Side-chain substitutions in a nanobody against a grape S-protein homolog

The target was an S-protein homolog from Vitis rotundifolia, possibly a single domain of it: MSFLSGDTQAQQQGYREDGWLRDIFRPKFKILIDNRLRIPLAILCHSEDENSGNQVIQPGRSYSFQFRIYGFLILGPTVYCNMRWGPSSLEFTAYDGWRDRNEVGLHYSVNRNGIYINSNGQLSKFIEWV

The starting binder was a nanobody, numbered sequentially along its chain: EVQLVESGGGLVQPGGSLRLSCAASGRTVSDYPMAWFRQAPGQEREFVAGISHKFDARLYADSVRGRFTNSRDNSKNTLYLQMNSLRAEDTAVYYCAAGKGSDHAFSTHPEEYAYWGQGTLVTVSS

Backbone model:
């Protein structure tokens, strides 16, 4: 969430409009990814507007990717993530405006059995492999 | 019962491209995790690429990452494998496979798949 510490462009009559309403209507959404593997997890997440760059999440560590959504529209950005670990490579839709419309953030945990979603303290299957 | 029919195999030069198709009958491609396997002479079946029926997840073997793209068309009940930058070591019979049910994880292990096609031969030779 960005702070509206200054209304520099909106300071016209000293009492009227300000820019902070735009940030309220375009809130930030956070995807958190935990690496519960014993090997490094390489990840690249992107949308049309934002890109995480190549990230390597060491075992036991986490990475977060933040992007702006549309607070009133379900047509928000779609976020795709590419993950690589050992001999494996996975591509998936990490955020979709319609699918995730009731979420305030998403938390993925990656372990030897798959990717799990942590929602309100409960883990649920997302993508499993054996 | 799900029946799978692969097509699109053939002879191609190194560096070339092929697109394999897997037409499904019975249940739709949207209901099962799906995968491509391949088997070269004298070798065991090897995982190539998988696609989840959920969340648009796609898993690739390291040997094909960046060269092969797995996709599906639910309206045609068809799974595709786009193979680019082909190499001699990609020569194999390619199989389409479907998982045991809608809640099963997709896997790199052939024994986790209940339905198999008859295969389509891909030969990469100069």
């Amino acid at each position: 969430m960005s702070f509206l510490s200054g209304d520099t462009q909106a300071q016209q009559q000293g009492y009227r409009e300000d820019g902070w309403l735009r940030d309220i209507f375009r809130p930030k959404f956070k995807i958190l990814i935990d690496n519960r593997l014993r090997i490094p997890l390489a990840i690249l997440c992107h949308s049309e507007d934002e890109n995480s760059g190549n990230q390597v999440i060491q075992p036991g560590r986490s990475y977060s990717f933040q992007f702006r959504i549309y607070g009133f529209l379900i047509l928000g950005p779609t976020v795709y993530c590419n993950m690589r670990w050992g001999p494996s490579s996975l591509e998936f839709t990490a955020y979709d405006g319609w699918r995730d419309r009731n979420e305030v953030g998403l938390h993925y945990s990656v372990n030897r059995n798959g990717i799990y979603i942590n929602s309100n303290g409960q883990l649920s299957k997302f993508i499993e492999w054996v | 019962e799900v029946q799978l029919v692969e097509s699109g195999g053939g002879l191609v030069q190194p560096g070339g491209s092929l697109r394999l198709s897997c037409a499904a009958s019975g249940r739709t491609v949207s209901d099962y995790p799906m995968a491509w396997f391949r088997q070269a002479p004298g070798q065991e079946r090897e995982f190539v690429a998988g696609i989840s029926h959920k969340f648009d997840a796609r898993l690739y073997a390291d040997s094909v990452r960046g060269r092969f793209t797995n996709s599906r068309d639910n309206s045609k009940n068809t799974l595709y494998l786009q193979m680019n930058s082909l190499r001699a070591e990609d020569t194999a019979v390619y199989y389409c496979a479907a998982g045991k049910g809608s809640d099963h994880a997709f896997s790199t292990h052939p024994e986790e798949y209940a339905y198999w096609g008859q295969g389509t031969l891909v030969t990469v030779s100069s």

Every structure and outcome described here came from prediction, and no binding was measured.

Round 1 made A57→L in the binder's CDR2, which was expected to hurt. The alanine had rested against target I127, whereas the leucine variant could not be placed reliably on the target. Leucine keeps the hydrophobic character but adds a branched side chain, for which there may have been too little room.

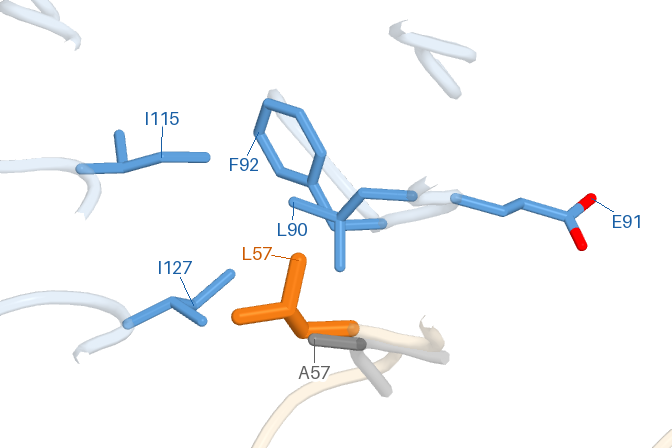
Binder A57→L is overlaid on the earlier pose near target L90, F92 and I127, with the old side chain gray, the new one orange and target residues blue. Dashes in these pictures mark polar contacts in a single prediction; the text counts only contacts that most of the models share.

Round 2 combined D56→A/F106→Y, and the modelled interface deteriorated. Binder D56 had only grazed target E91, F92 and T93, while F106, in CDR3, had lain against target I127 and formed a backbone hydrogen bond with E128. No dependable binding mode emerged, and the loss could not be assigned to either substitution.

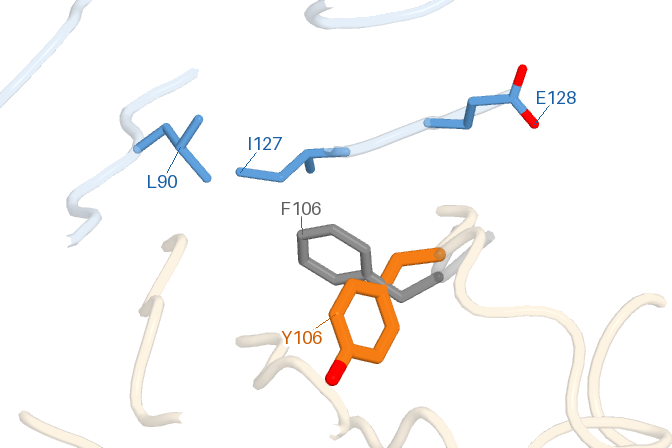
Binder F106→Y is overlaid on the earlier pose beside target L90, I127 and E128.

In round 3, K54→P in CDR2 was expected to hurt. The lysine had no lasting contact with the target, so lost contacts did not explain why the pose became uncertain. Proline restricts the backbone and may have distorted the neighbouring stretch that paired with a target strand.

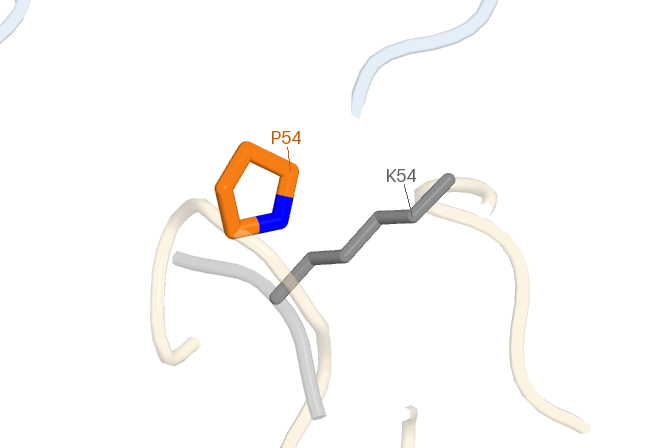
Binder K54→P is shown, with no target residue close enough to draw.

With D56→I in round 4, the modelled interface deteriorated and the binder's position was left unresolved. Since the aspartate had hardly met the target, its small, polar side chain may have mattered more for the shape of CDR2 than for direct contact.

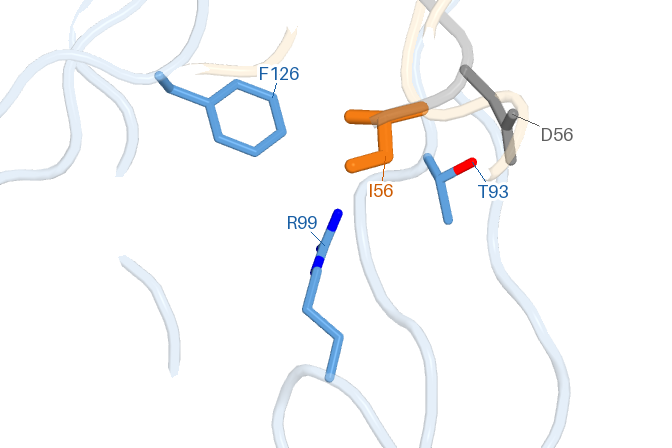
Binder D56→I is shown near target T93, R99 and F126.

Round 5 tried A57→R/R58→I, a pair expected to hurt. Binder A57 had touched target I127 and R58 had made a backbone hydrogen bond with target E91, but the variant had no trustworthy pose. Crowding at position 57 would fit round 1, although the loss of a positive charge beside E91 could also have contributed.

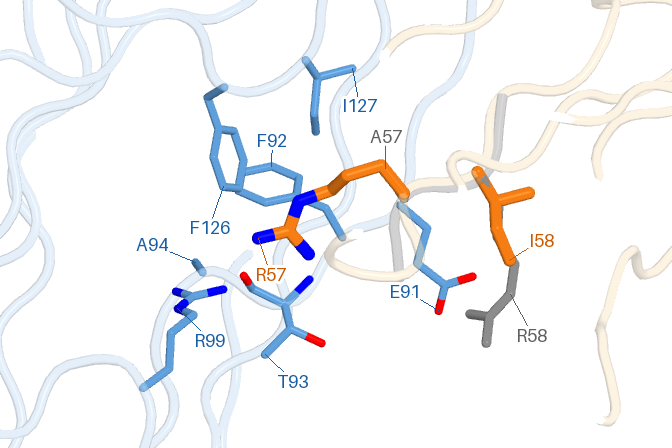
Binder A57→R/R58→I is overlaid on the earlier pose near target E91, T93, F126 and I127.

The modelled interface deteriorated with F55→M/A57→G in round 6, again without a settled pose. Binder F55 had leaned on target R99 and F126 while its backbone bonded to T93. Methionine lacks that flat ring, and glycine removes the methyl group that met target I127 while loosening the backbone. Either could have been responsible.

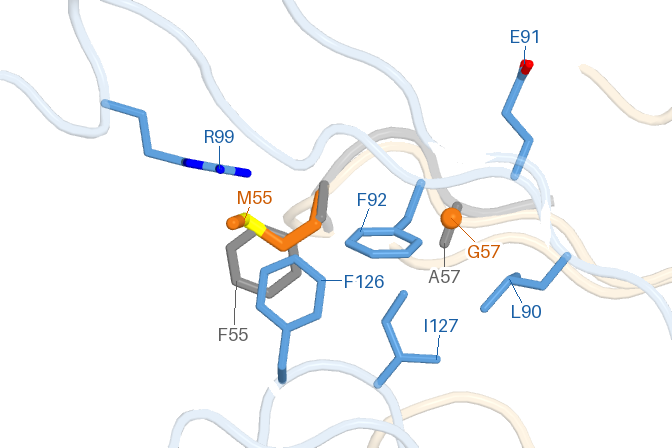
Binder F55→M/A57→G is shown near target F92, R99, F126 and I127.

Round 7 introduced L59→F in CDR2 and was expected to hurt. The leucine had made a hydrophobic contact with target L90, and with phenylalanine the binder could not be positioned convincingly. A rigid, wider ring perhaps fitted this surface less well.

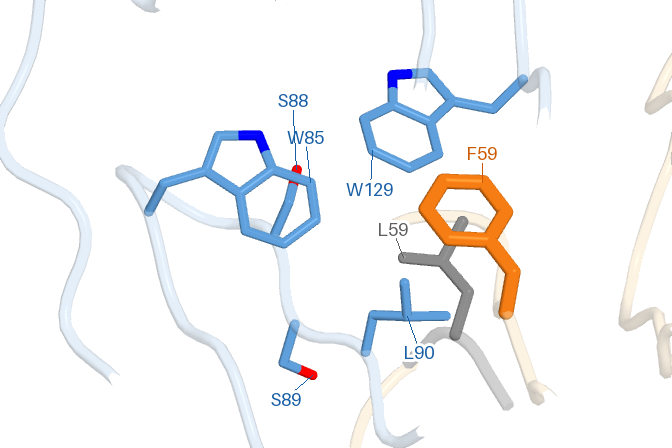
Binder L59→F is shown near target W85, L90 and W129.

Round 8 put L59→R at the same position, and the modelled interface deteriorated. No reliable complex was predicted, plausibly because a charged side chain was a poor partner for target L90. The starting design remained the baseline.

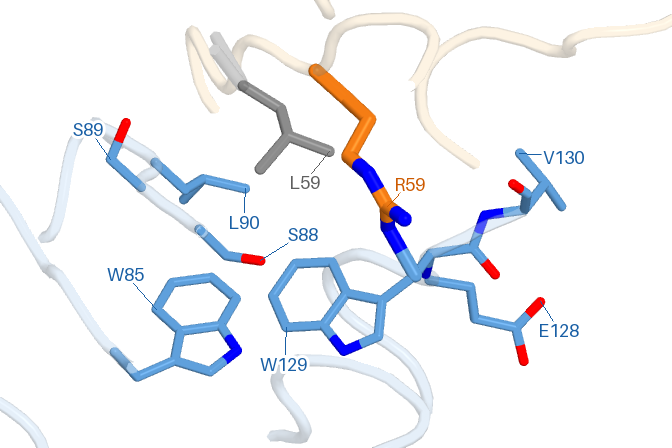
Binder L59→R is shown near target W85, L90, E128 and W129.

In round 9, F55→R/H104→Y was expected to help, and the pair entered the baseline. Binder R55 kept the backbone bond to target T93 and the contacts with R99 and F126. It also reached target Y108 and I117, hydrogen-bonded to Y108 and formed a salt bridge with D100. Arginine offers a long stem for packing and a charged tip for polar partners, which may have offset the like charge of nearby target R99. In CDR3, Y104 brushed target F126 and E128, where histidine had made no stable contact, and binder K54 now met F126. The new contacts centred on R55, but neither substitution was tested alone.

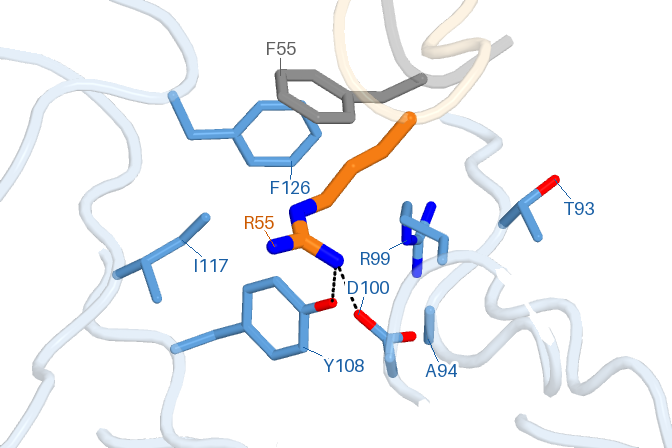
Binder F55→R is shown among target T93, R99, D100, Y108, I117 and F126.

Round 10 made S102→D in CDR3, and the modelled interface deteriorated sharply, leaving no credible pose. The serine had not held any target residue, so the contacts offered no explanation. The added charge may have disturbed the loop's conformation.

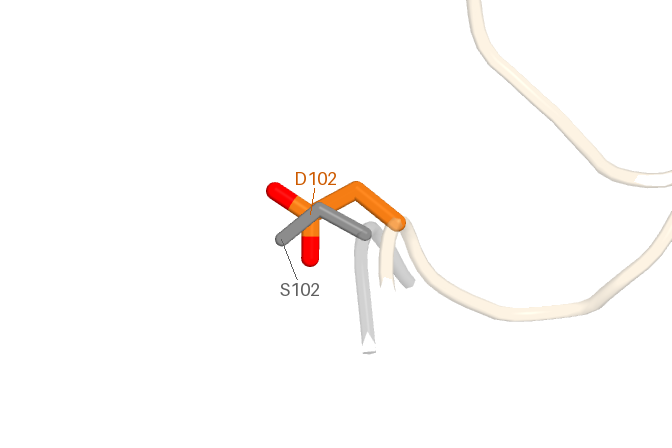
Binder S102→D is shown, with no target residue within drawing range.

With R58→K in round 11, the modelled interface improved, and the lysine was carried forward. It preserved the backbone bond to target E91 but gave up the salt bridge that arginine made with that residue in the baseline. Binder D56 meanwhile gained a hydrogen bond to target T93. The salt bridge was apparently dispensable, and a small adjustment of CDR2 may have accounted for the gain.

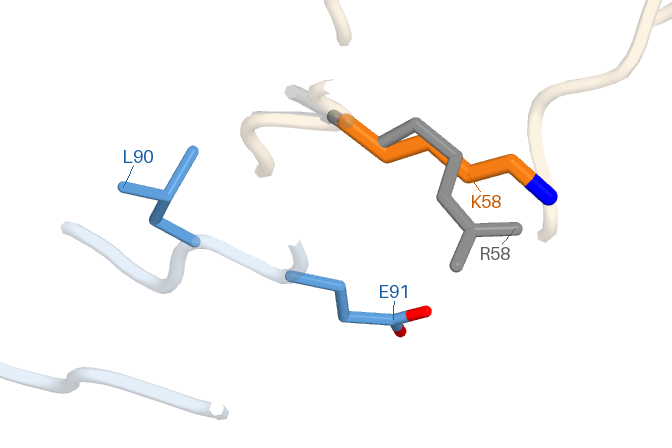
Binder R58→K is shown beside target L90 and E91.

Round 12 tested D103→W in CDR3, which was expected to hurt badly. The aspartate had been only marginally in contact with target K125, and the tryptophan variant found no dependable pose. Its bulk, or the removal of a negative charge near that lysine, could have been the cause.

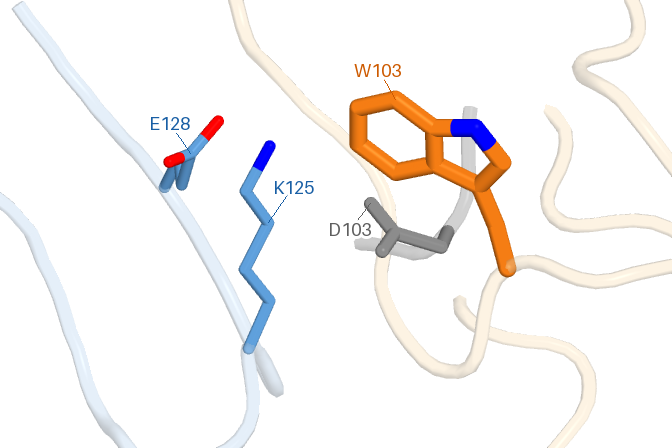
Binder D103→W is shown near target K125 and E128.

Round 13 paired D56→N/L59→M, and the modelled interface deteriorated. Binder N56 lost the hydrogen bond to target T93 and merely skimmed E91, F92 and T93. Binder L59 had by then been contacting target W85 and L90; methionine kept W85 but exchanged L90 for W129. Both changes were chemically conservative, yet each removed a contact, and their effects could not be separated.

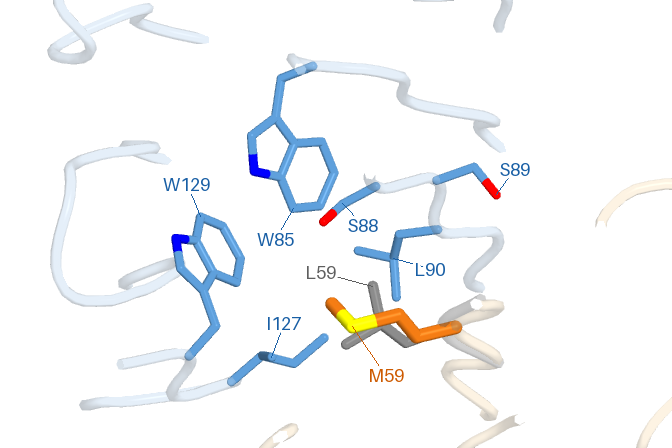
Binder L59→M is shown near target W85, L90 and W129.

In round 14, Y104→G/F106→Y was expected to hurt considerably. Glycine gave up the packing that baseline Y104 had against target K125 and F126. Binder Y106 still touched target I127 but lacked the backbone bond to E128, and binder H109 came away from target V130. Binder A57, Y60 and D62 gained contacts with target I127, E91 and R84 respectively, the last a salt bridge, but these apparently did not make up for the losses in CDR3.

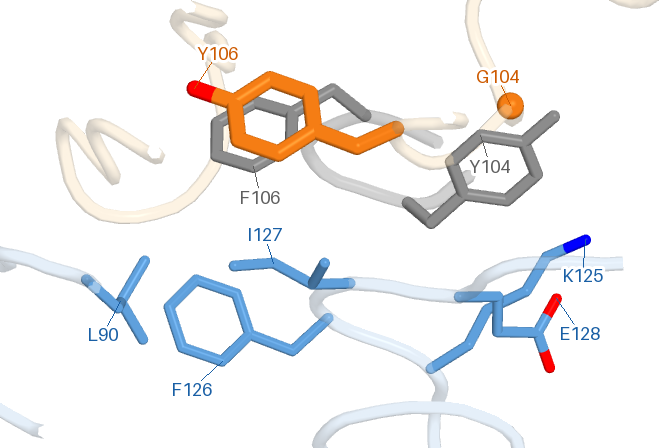
Binder Y104→G/F106→Y is shown near target K125, F126, I127 and E128.

The modelled interface deteriorated severely with L59→N in round 15, and the pose became unreliable. Asparagine is close to leucine in size, but its polar amide is poorly suited to target W85 and L90. Together with the earlier variants, this suggested that the site required both leucine's shape and its hydrophobicity.

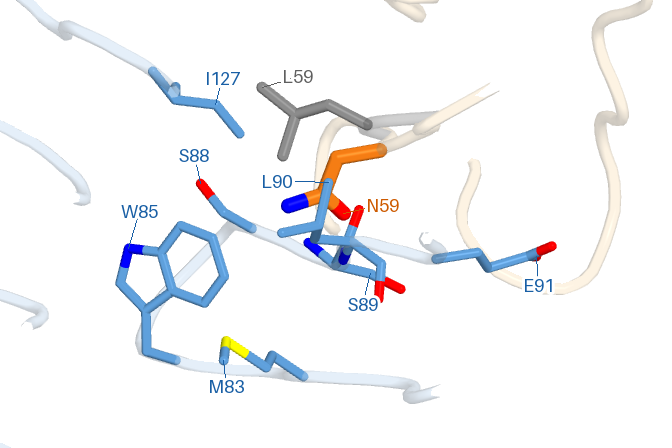
Binder L59→N is overlaid on the earlier pose near target W85 and L90.

Round 16 made Y104→K, expected to hurt greatly. The tyrosine had lain against target K125 and F126, while the lysine variant yielded no convincing complex. Loss of the ring's packing would fit the glycine variant too, and repulsion from target K125 may have added to it.

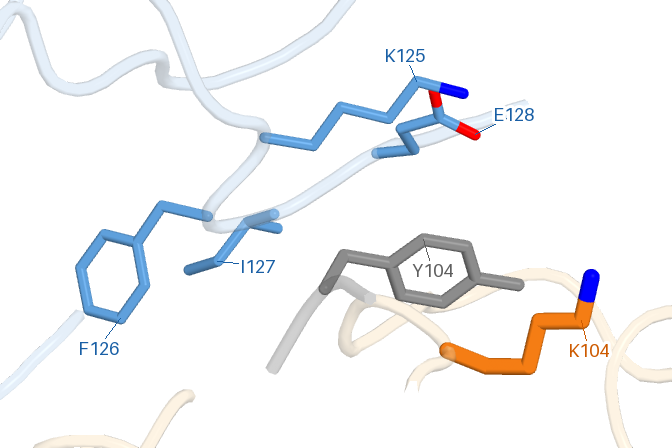
Binder Y104→K is overlaid on the earlier pose near target K125, F126 and E128.

With S52→I in round 17, the modelled interface improved greatly, and the substitution was kept. The serine, in CDR2, had made no persistent contact, whereas isoleucine sat against target I127, a well-matched hydrophobic partner. CDR3 also rearranged: binder F106 left I127 for target W129, Y104 gained a backbone bond to target E128, and A105 met V130. Binder D62 lost its backbone bond and packing with target P87. Isoleucine probably took over the covering of I127 and let CDR3 settle along the end of the target chain.

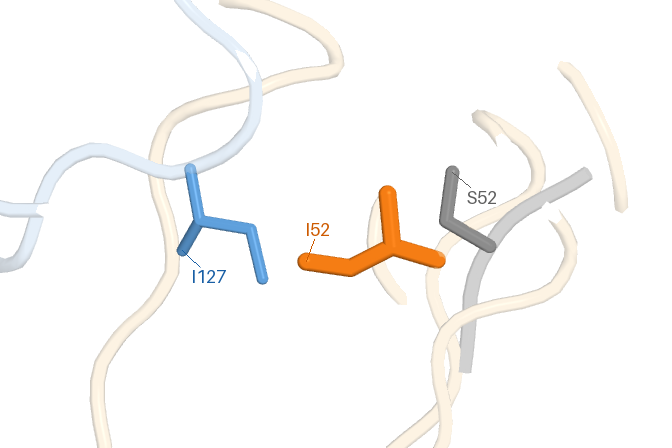
Binder S52→I is shown beside target I127.

The best design carried S52→I/F55→R/R58→K/H104→Y, and its confidently modelled interface was much improved over the start: EVQLVESGGGLVQPGGSLRLSCAASGRTVSDYPMAWFRQAPGQEREFVAGIIHKRDAKLYADSVRGRFTNSRDNSKNTLYLQMNSLRAEDTAVYYCAAGKGSDYAFSTHPEEYAYWGQGTLVTVSS

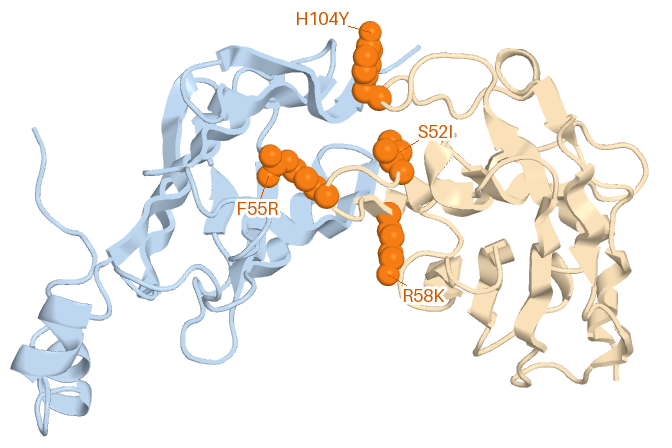
The final complex is shown with the target pale blue, the binder pale orange and the side chains that differ from the start as orange spheres.

For this target, the predictions favored a binder that paired its backbone with two stretches of the chain. Binder R55, K58 and Y60 bonded to the backbone of target T93, E91 and S89, while Y104 and F106 together bonded to that of E128 and V130. Around this pairing, the favored side chains were a branched hydrophobic residue at binder position 52 for target I127, leucine at 59 for L90 and W129, and aromatic rings at 104 and 106 for K125 and W129. Arginine at 55, introduced together with Y104, suited the mixed site formed by target D100, Y108, I117 and F126, and lysine was preferred to arginine at 58.

The predictions also favored keeping alanine at binder position 57 and aspartate at 56. They weighed against added bulk at 57, aromatic or polar residues at 59, lysine at 104 and, less certainly, tyrosine at 106. Proline at 54, aspartate at 102 and tryptophan at 103 were disfavored as well, although the residues they replaced had little or no contact with the target at the time.